# Design review: an antibody Fv against an Asticcacaulis antirestriction protein

Target, the antirestriction protein: MSQALVAAVSPITLIPDEERGSFIPKLLPGVPLIMAENYIFDILSNLCRDYRGGLWNYYRTHNGALYSAPTGYGQMRLMCDGNFFDDEMSEDAAGIVATLFTLSHLSFRYPSDAIATNYEKLREFSYRHPESVLISRAID

Starting Fv: VH: EVQLVESGGGLIQPGGSLRLSCAASGLTIRSYFMSWVRQAPGKGLEWVSVLSFESETSYAGSVKGRFTISRDNSKNTLYLQMNSLRAEDTAVYYCARLSHFHHLRVWGQGTTVTVSS VL: DIQMTQSPSSLSASVGDRVTITCRASQSIIKGLNWYQQKPGKAPKLLIYAASRLESGVPSRFSGSGSGTDFTLTISSLQPEDFATYYCQQDLNIRALTFGPGTKVDIK

Structure prediction before any mutation:
Amino acid sequence: MSQALVAAVSPITLIPDEERGSFIPKLLPGVPLIMAENYIFDILSNLCRDYRGGLWNYYRTHNGALYSAPTGYGQMRLMCDGNFFDDEMSEDAAGIVATLFTLSHLSFRYPSDAIATNYEKLREFSYRHPESVLISRAID
Amino acid sequence: EVQLVESGGGLIQPGGSLRLSCAASGLTIRSYFMSWVRQAPGKGLEWVSVLSFESETSYAGSVKGRFTISRDNSKNTLYLQMNSLRAEDTAVYYCARLSHFHHLRVWGQGTTVTVSS
Amino acid sequence: DIQMTQSPSSLSASVGDRVTITCRASQSIIKGLNWYQQKPGKAPKLLIYAASRLESGVPSRFSGSGSGTDFTLTISSLQPEDFATYYCQQDLNIRALTFGPGTKVDIK
Repeated sequence: MSQALVAAVSPITLIPDEERGSFIPKLLPGVPLIMAENYIFDILSNLCRDYRGGLWNYYRTHNGALYSAPTGYGQMRLMCDGNFFDDEMSEDAAGIVATLFTLSHLSFRYPSDAIATNYEKLREFSYRHPESVLISRAID
Repeated sequence: EVQLVESGGGLIQPGGSLRLSCAASGLTIRSYFMSWVRQAPGKGLEWVSVLSFESETSYAGSVKGRFTISRDNSKNTLYLQMNSLRAEDTAVYYCARLSHFHHLRVWGQGTTVTVSS
Repeated sequence: DIQMTQSPSSLSASVGDRVTITCRASQSIIKGLNWYQQKPGKAPKLLIYAASRLESGVPSRFSGSGSGTDFTLTISSLQPEDFATYYCQQDLNIRALTFGPGTKVDIK
């Protein structure tokens, strides 16, 4: 691997299969597990009419944020109600959008410092994402 | 053009009731957190209430139990029902939309409520 | 609720001056800090979000910095249109979107 010109830290780490069971409780502490999982899927289903389920990967970012993203779609067309966003983004960016909506909405219903912190870390990560403009437009 | 327009302000006696309206155009209020923020004469901004897209609410302690935030999705209009009004409720009331990054990005022009005998 | 304070409460400055306003939160809000500008008789306007990011259309003479509990708004070279009141506001706790008391910037 040629990193000789610039040394870089990987921006995300895939959560291994043996740790998947603890991911949602860490992302959304105090939220009933089934509601938390369904909420993320429902958010993406509302944003992306072509979403038909499937496997999600779980990620940790270098700044300590957590998010999940669907796999197997590549580019996804997201349509956000109310702000006229209608554009394509990678499944990774779509996952970040869905996770941001989920953290935002559930932090209101299930107030906790942990959910607020998870939200803020992912918001900060999203500003530095290669698709930050698309993510910011979708979230607006 | 995204726009929020408040109405329903006026002069009211202490103990009275008033309902403020905020008509939205260029955005669908159902899709956003919506907020009321007020400003007493010569004073700073005071957050009053937030309504979630799922119709959950939160209120500042000074108005809890007296004020009710609500919306009518068919009219794309946000409301603030204010009961048991007090002199300290005298303020300009702003309607505002939060982005999902939680910034108060869109504000109305305000409507004035004066509570005096 | 997260309490927000600002310093100074008011200041007088001349066109061209560098102006610095501080904001403190009673507990860490990470970078969940927004700045608003308000001119007399007008609604507030979002200026800076996420502590340091400029809202679209905001001149580059405005900058924000800080994290945790201590935050700063800076105007590098004050212009006539910048005489206004500036409010900080935390958005970490969405159930209580508390504002600072404001800092009035007046012409000297």

The site was largely helical. Target Phe108 lay among VH and VL side chains, CDR-H3 reached Tyr119, Arg123, Ile139 and Asp140, and VL covered Ala116, Glu120 and Tyr127. CDR-H1 met the target loop around Gly82.

Binder residues are marked VH or VL and numbered sequentially along each chain; unmarked residues are the target's. Every structure and binding outcome here was computed, and none was measured. Each step started from the parent, the best design up to that point.

## 1. VL L92F

Predicted binding after VL L92F was far better than that of the parent. The leucine had packed against Ala116 and Glu120; phenylalanine kept both and reached Asp113 too. The larger, flat ring probably covered this helical surface more fully. The substitution was carried forward.

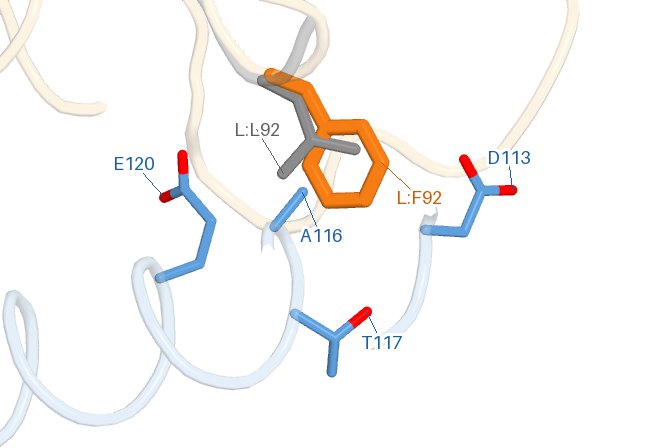
VL L92F beside Asp113, Ala116 and Glu120, with the old side chain gray, the new one orange and target residues blue. Here and below, any dashes link polar atoms that lie close in one sampled model; the text follows the consensus of the predictions, so the two can differ.

## 2. VH F33L, VH S52V and VL Q27R

Bearing VH F33L, VH S52V and VL Q27R, the binder was predicted to bind less strongly. VH Leu33 lost the ring's packing against Ser104 and Phe108, while VH Val52 maintained contact with Phe108. VL Arg27 gained a salt bridge to Asp113, but VH Glu54 lost its bonds to Tyr39 and Arg109. No single substitution could be blamed.

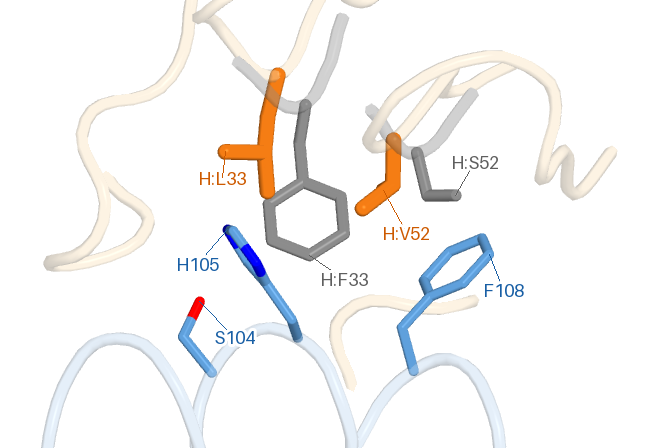
VH F33L and S52V beside Ser104, His105 and Phe108.

## 3. VH S52R

The VH S52R variant showed essentially unchanged binding in the prediction. Arginine kept serine's contact with Phe108 and added hydrogen bonding to Ser104. VH Tyr32, however, let go of Gly82 and Asn83, perhaps cancelling the gain. The parent was retained.

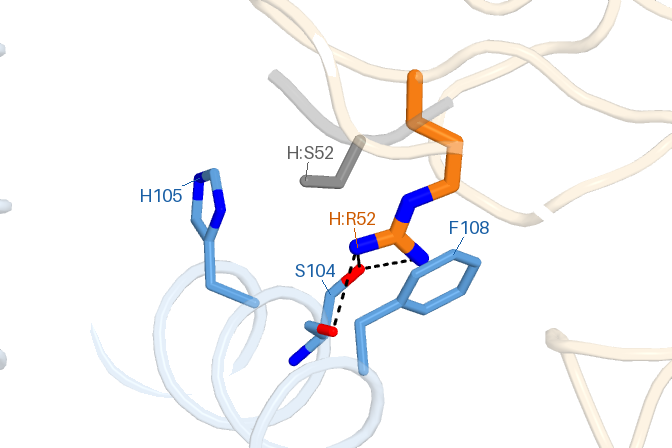
VH S52R near Ser104, His105 and Phe108.

## 4. VH V50I

VH V50I was expected to leave the binder holding the target about as tightly. Both side chains rested against Phe108, and neither the extra carbon nor a new salt bridge from VH Arg30 to Asp81 brought an evident benefit. Valine stayed.

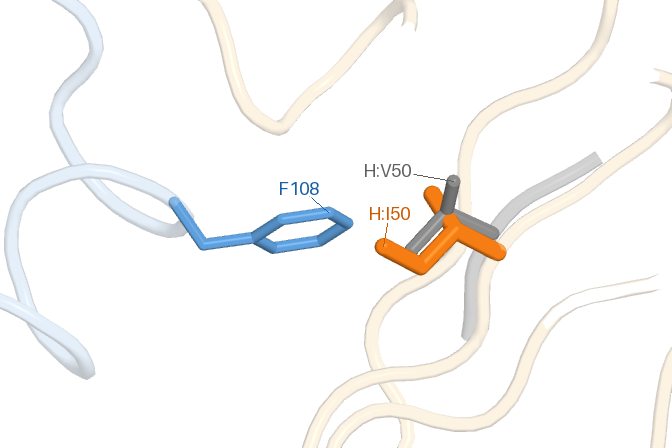
VH V50I beside Phe108.

## 5. VH F33W, F53N and R97K

When VH F33W, F53N and R97K went in, predicted affinity held. VH Trp33 kept Phe108 and exchanged Ser104 for His105, to which VH Asn53 added a hydrogen bond. VH Lys97 lost arginine's salt bridge to Asp140. Gains and losses may have balanced, and none of the three was kept.

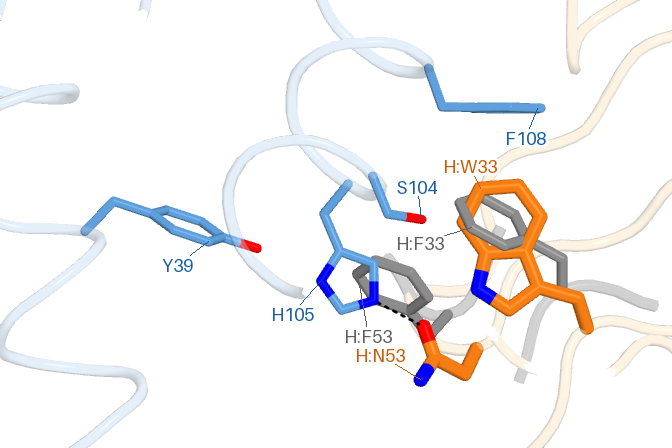
VH F33W and F53N with Tyr39, Ser104, His105 and Phe108.

## 6. VH S52W, VH H102I and VL R95V

After VH S52W, VH H102I and VL R95V, computed binding was far worse than the parent's. The complex could not be modelled reliably, so the new contacts were unknown. In the parent, VH Ser52 touched Phe108, VH His102 hydrogen-bonded to Ser104, and VL Arg95 bonded to the Phe108 backbone. Crowding or the removal of those polar groups could have been responsible.

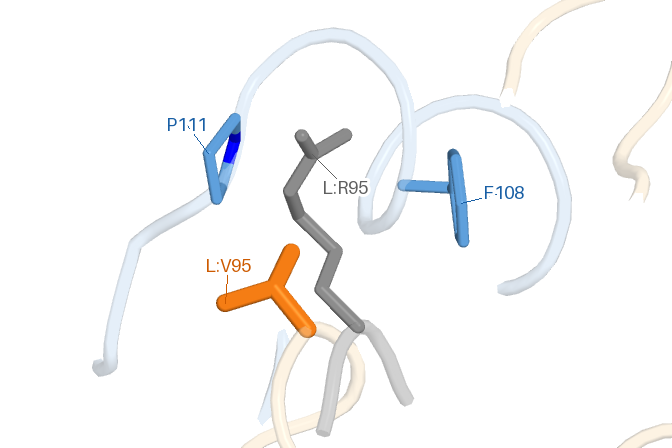
VL R95V near Phe108 and Pro111, with the variant laid onto the parent's pose.

## 7. VL F92Y

With VL F92Y, the binder was modelled as binding less strongly. Tyrosine hydrogen-bonded to Asp113 and stayed on Ala116, but gave up packing against Asp113 and Glu120. VH His100 also lost a hydrogen bond to Ile139. Accommodating the hydroxyl may have spoiled the ring's fit.

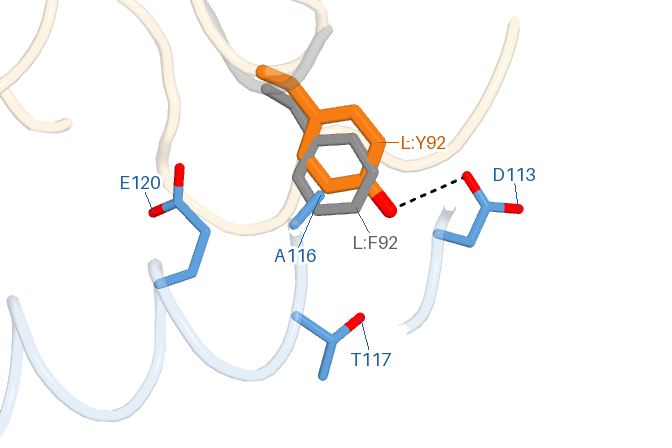
VL F92Y beside Asp113, Ala116 and Glu120.

## 8. VL K31R

The VL K31R variant showed about the same predicted binding. Arginine preserved lysine's packing and salt bridge with Glu124, although the backbone hydrogen bond to Arg123 disappeared. Either positive side chain seemed adequate, and lysine stayed.

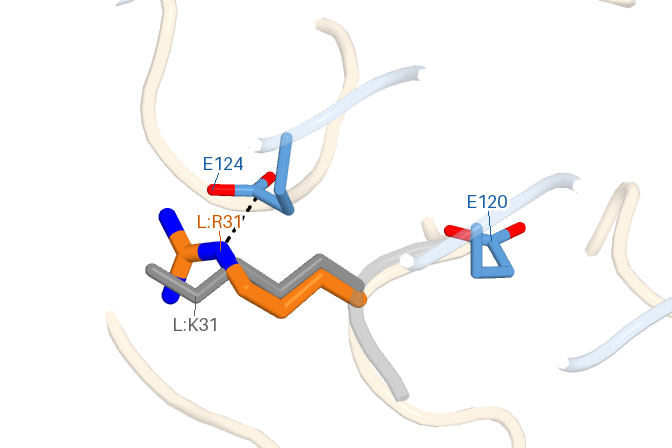
VL K31R near Glu120 and Glu124.

## 9. VH F53I, VH S58T and VL F92Y

Together, VH F53I, VH S58T and VL F92Y left the binder with weaker predicted binding. VH Ile53 still met His105, and VH Thr58 made fuller contact with Phe108 than serine had. VL Tyr92 again traded packing on Asp113 for a hydrogen bond, this time keeping Glu120. Step 7 made the tyrosine a likely contributor.

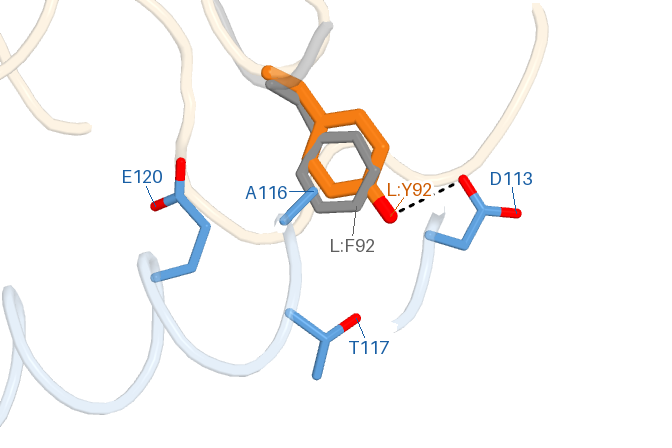
VL F92Y with Asp113, Ala116, Thr117 and Glu120.

## 10. VH F33L, VH F53Q and VL F92V

When VH F33L, VH F53Q and VL F92V were introduced, computed affinity fell sharply. VL Val92 only grazed Ala116, vacating the surface the ring had covered. VH Leu33 kept Phe108 but lost Ser104, and VH Gln53 added a hydrogen bond to His105. The result fitted a preference for a large side chain at VL 92, without isolating it.

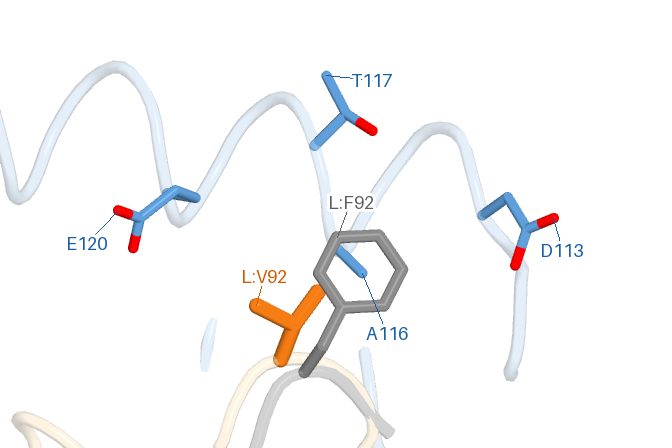
VL F92V beside Asp113, Ala116 and Glu120.

## 11. VH L27H

Predicted binding after VH L27H was on par with the parent's. Leucine had scarcely reached Gly82, whereas histidine lay against Phe84. Losses elsewhere, including the VH Arg97 salt bridge to Asp140, may have offset this contact. The parent stood.

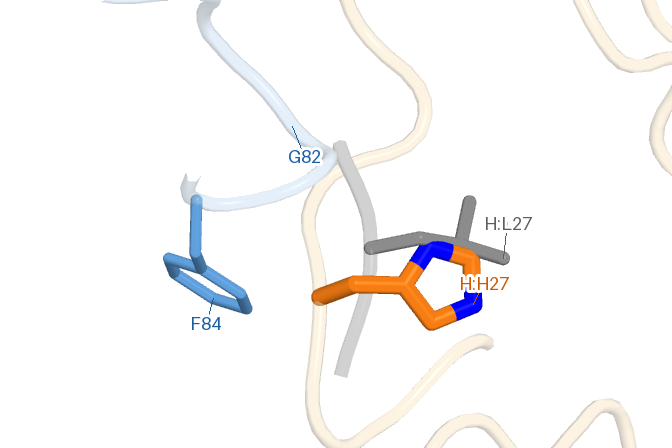
VH L27H near Gly82 and Phe84.

## 12. VL G32K

Bearing VL G32K, the binder was expected to bind less strongly. Glycine had lightly touched Glu120 and Arg123; lysine merely brushed Ala116 and Tyr119 and formed no salt bridge. VH Arg97 and VH Ser99 lost their interactions with Asp140, suggesting that the added bulk shifted the interface.

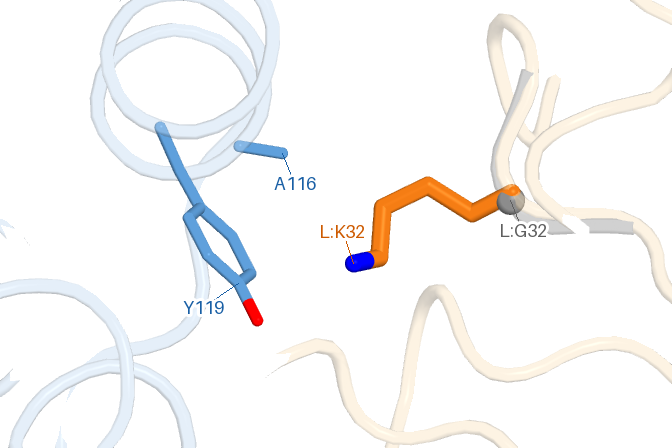
VL G32K near Ala116 and Tyr119, with the parent laid onto the new pose.

## 13. VH F53P

The VH F53P variant showed better predicted binding and became the parent. Proline packed against His105, as phenylalanine had. Elsewhere, VH Arg30 gained a salt bridge to Asp81 and VH His100 lost a hydrogen bond to Ile139. These contacts did not explain the gain, since that bridge had appeared without benefit in step 4. Proline may have favored a suitable CDR-H2 shape.

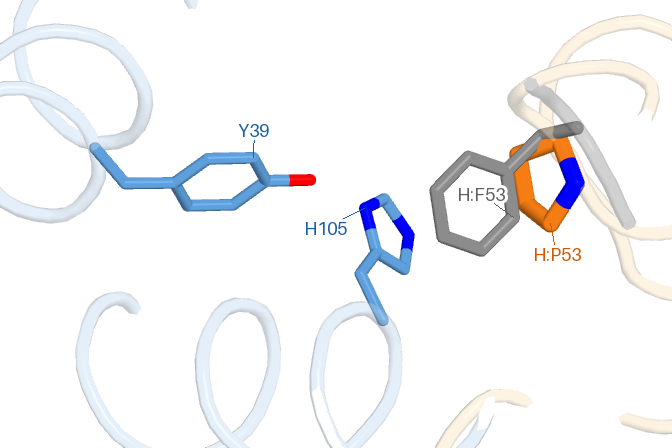
VH F53P beside Tyr39 and His105.

## 14. VH Y32F, E56L and F101L

In the prediction, VH Y32F, E56L and F101L left the binder holding the target more tightly, and all three were carried forward. VH Phe32 still covered Gly82 and Asn83, without tyrosine's hydrogen bonds. VH Leu56 gave up the salt bridge to Arg109 but kept packing there and on Phe108, a plausible partner for a nonpolar side chain. VH Leu101 exchanged Tyr127 for Asp140 and added a backbone hydrogen bond to Tyr119, while VH Ser99 gained a hydrogen bond to Asp140. CDR-H3 may have seated better, but the credit could not be divided.

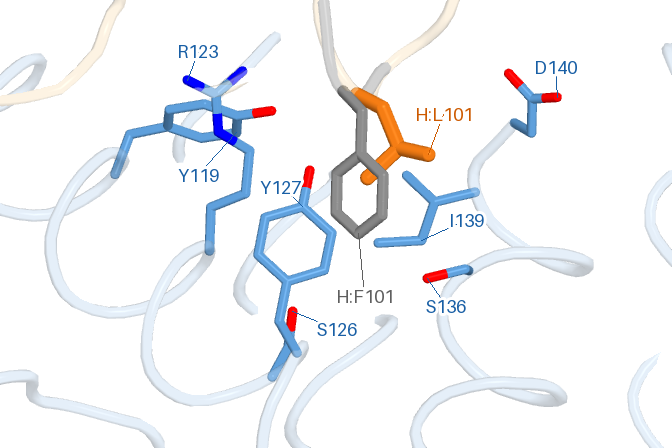
VH F101L among Tyr119, Arg123, Tyr127, Ile139 and Asp140.

## 15. VH G26D

When VH G26D was added, modelled affinity held. Like glycine, aspartate only skimmed Phe84, so the position appeared peripheral. The substitution was not kept.

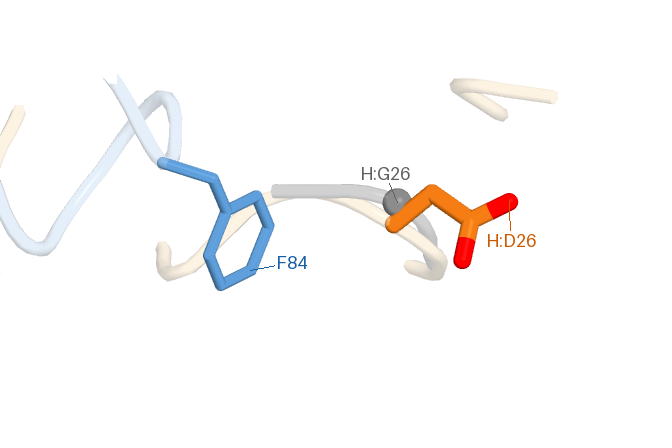
VH G26D near Phe84.

## The best design and what the target favored

The best design came from step 14 and combined VL L92F with VH Y32F, F53P, E56L and F101L. Its predicted binding was far better than that of the starting Fv.

Final Fv: VH: EVQLVESGGGLIQPGGSLRLSCAASGLTIRSFFMSWVRQAPGKGLEWVSVLSPESLTSYAGSVKGRFTISRDNSKNTLYLQMNSLRAEDTAVYYCARLSHLHHLRVWGQGTTVTVSS VL: DIQMTQSPSSLSASVGDRVTITCRASQSIIKGLNWYQQKPGKAPKLLIYAASRLESGVPSRFSGSGSGTDFTLTISSLQPEDFATYYCQQDFNIRALTFGPGTKVDIK

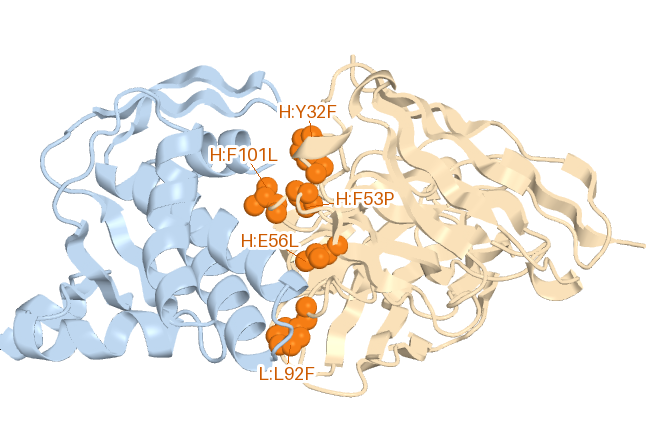
The final complex, with the target pale blue, the binder pale orange and side chains that differ from the start as orange spheres.

The predictions most clearly favored phenylalanine at VL 92, spanning Asp113, Ala116 and Glu120, and proline at VH 53 beside His105. As a group, they also favored nonpolar side chains at VH 32, 56 and 101. The best design retained an aromatic at VH 33 and arginine at VL 95 against Phe108, histidine at VH 102 on Ser104, and salt bridges to Arg109, Arg123 and Asp140, though these residues were never substituted singly.

The predictions argued against tyrosine at VL 92 and lysine in place of VL Gly32. Valine at VL 92, leucine at VH 33 and the step 6 substitutions were also suspect, but only from combinations. Overall, they favored close nonpolar packing around the existing polar contacts, while an extra hydrogen bond or salt bridge was no dependable gain.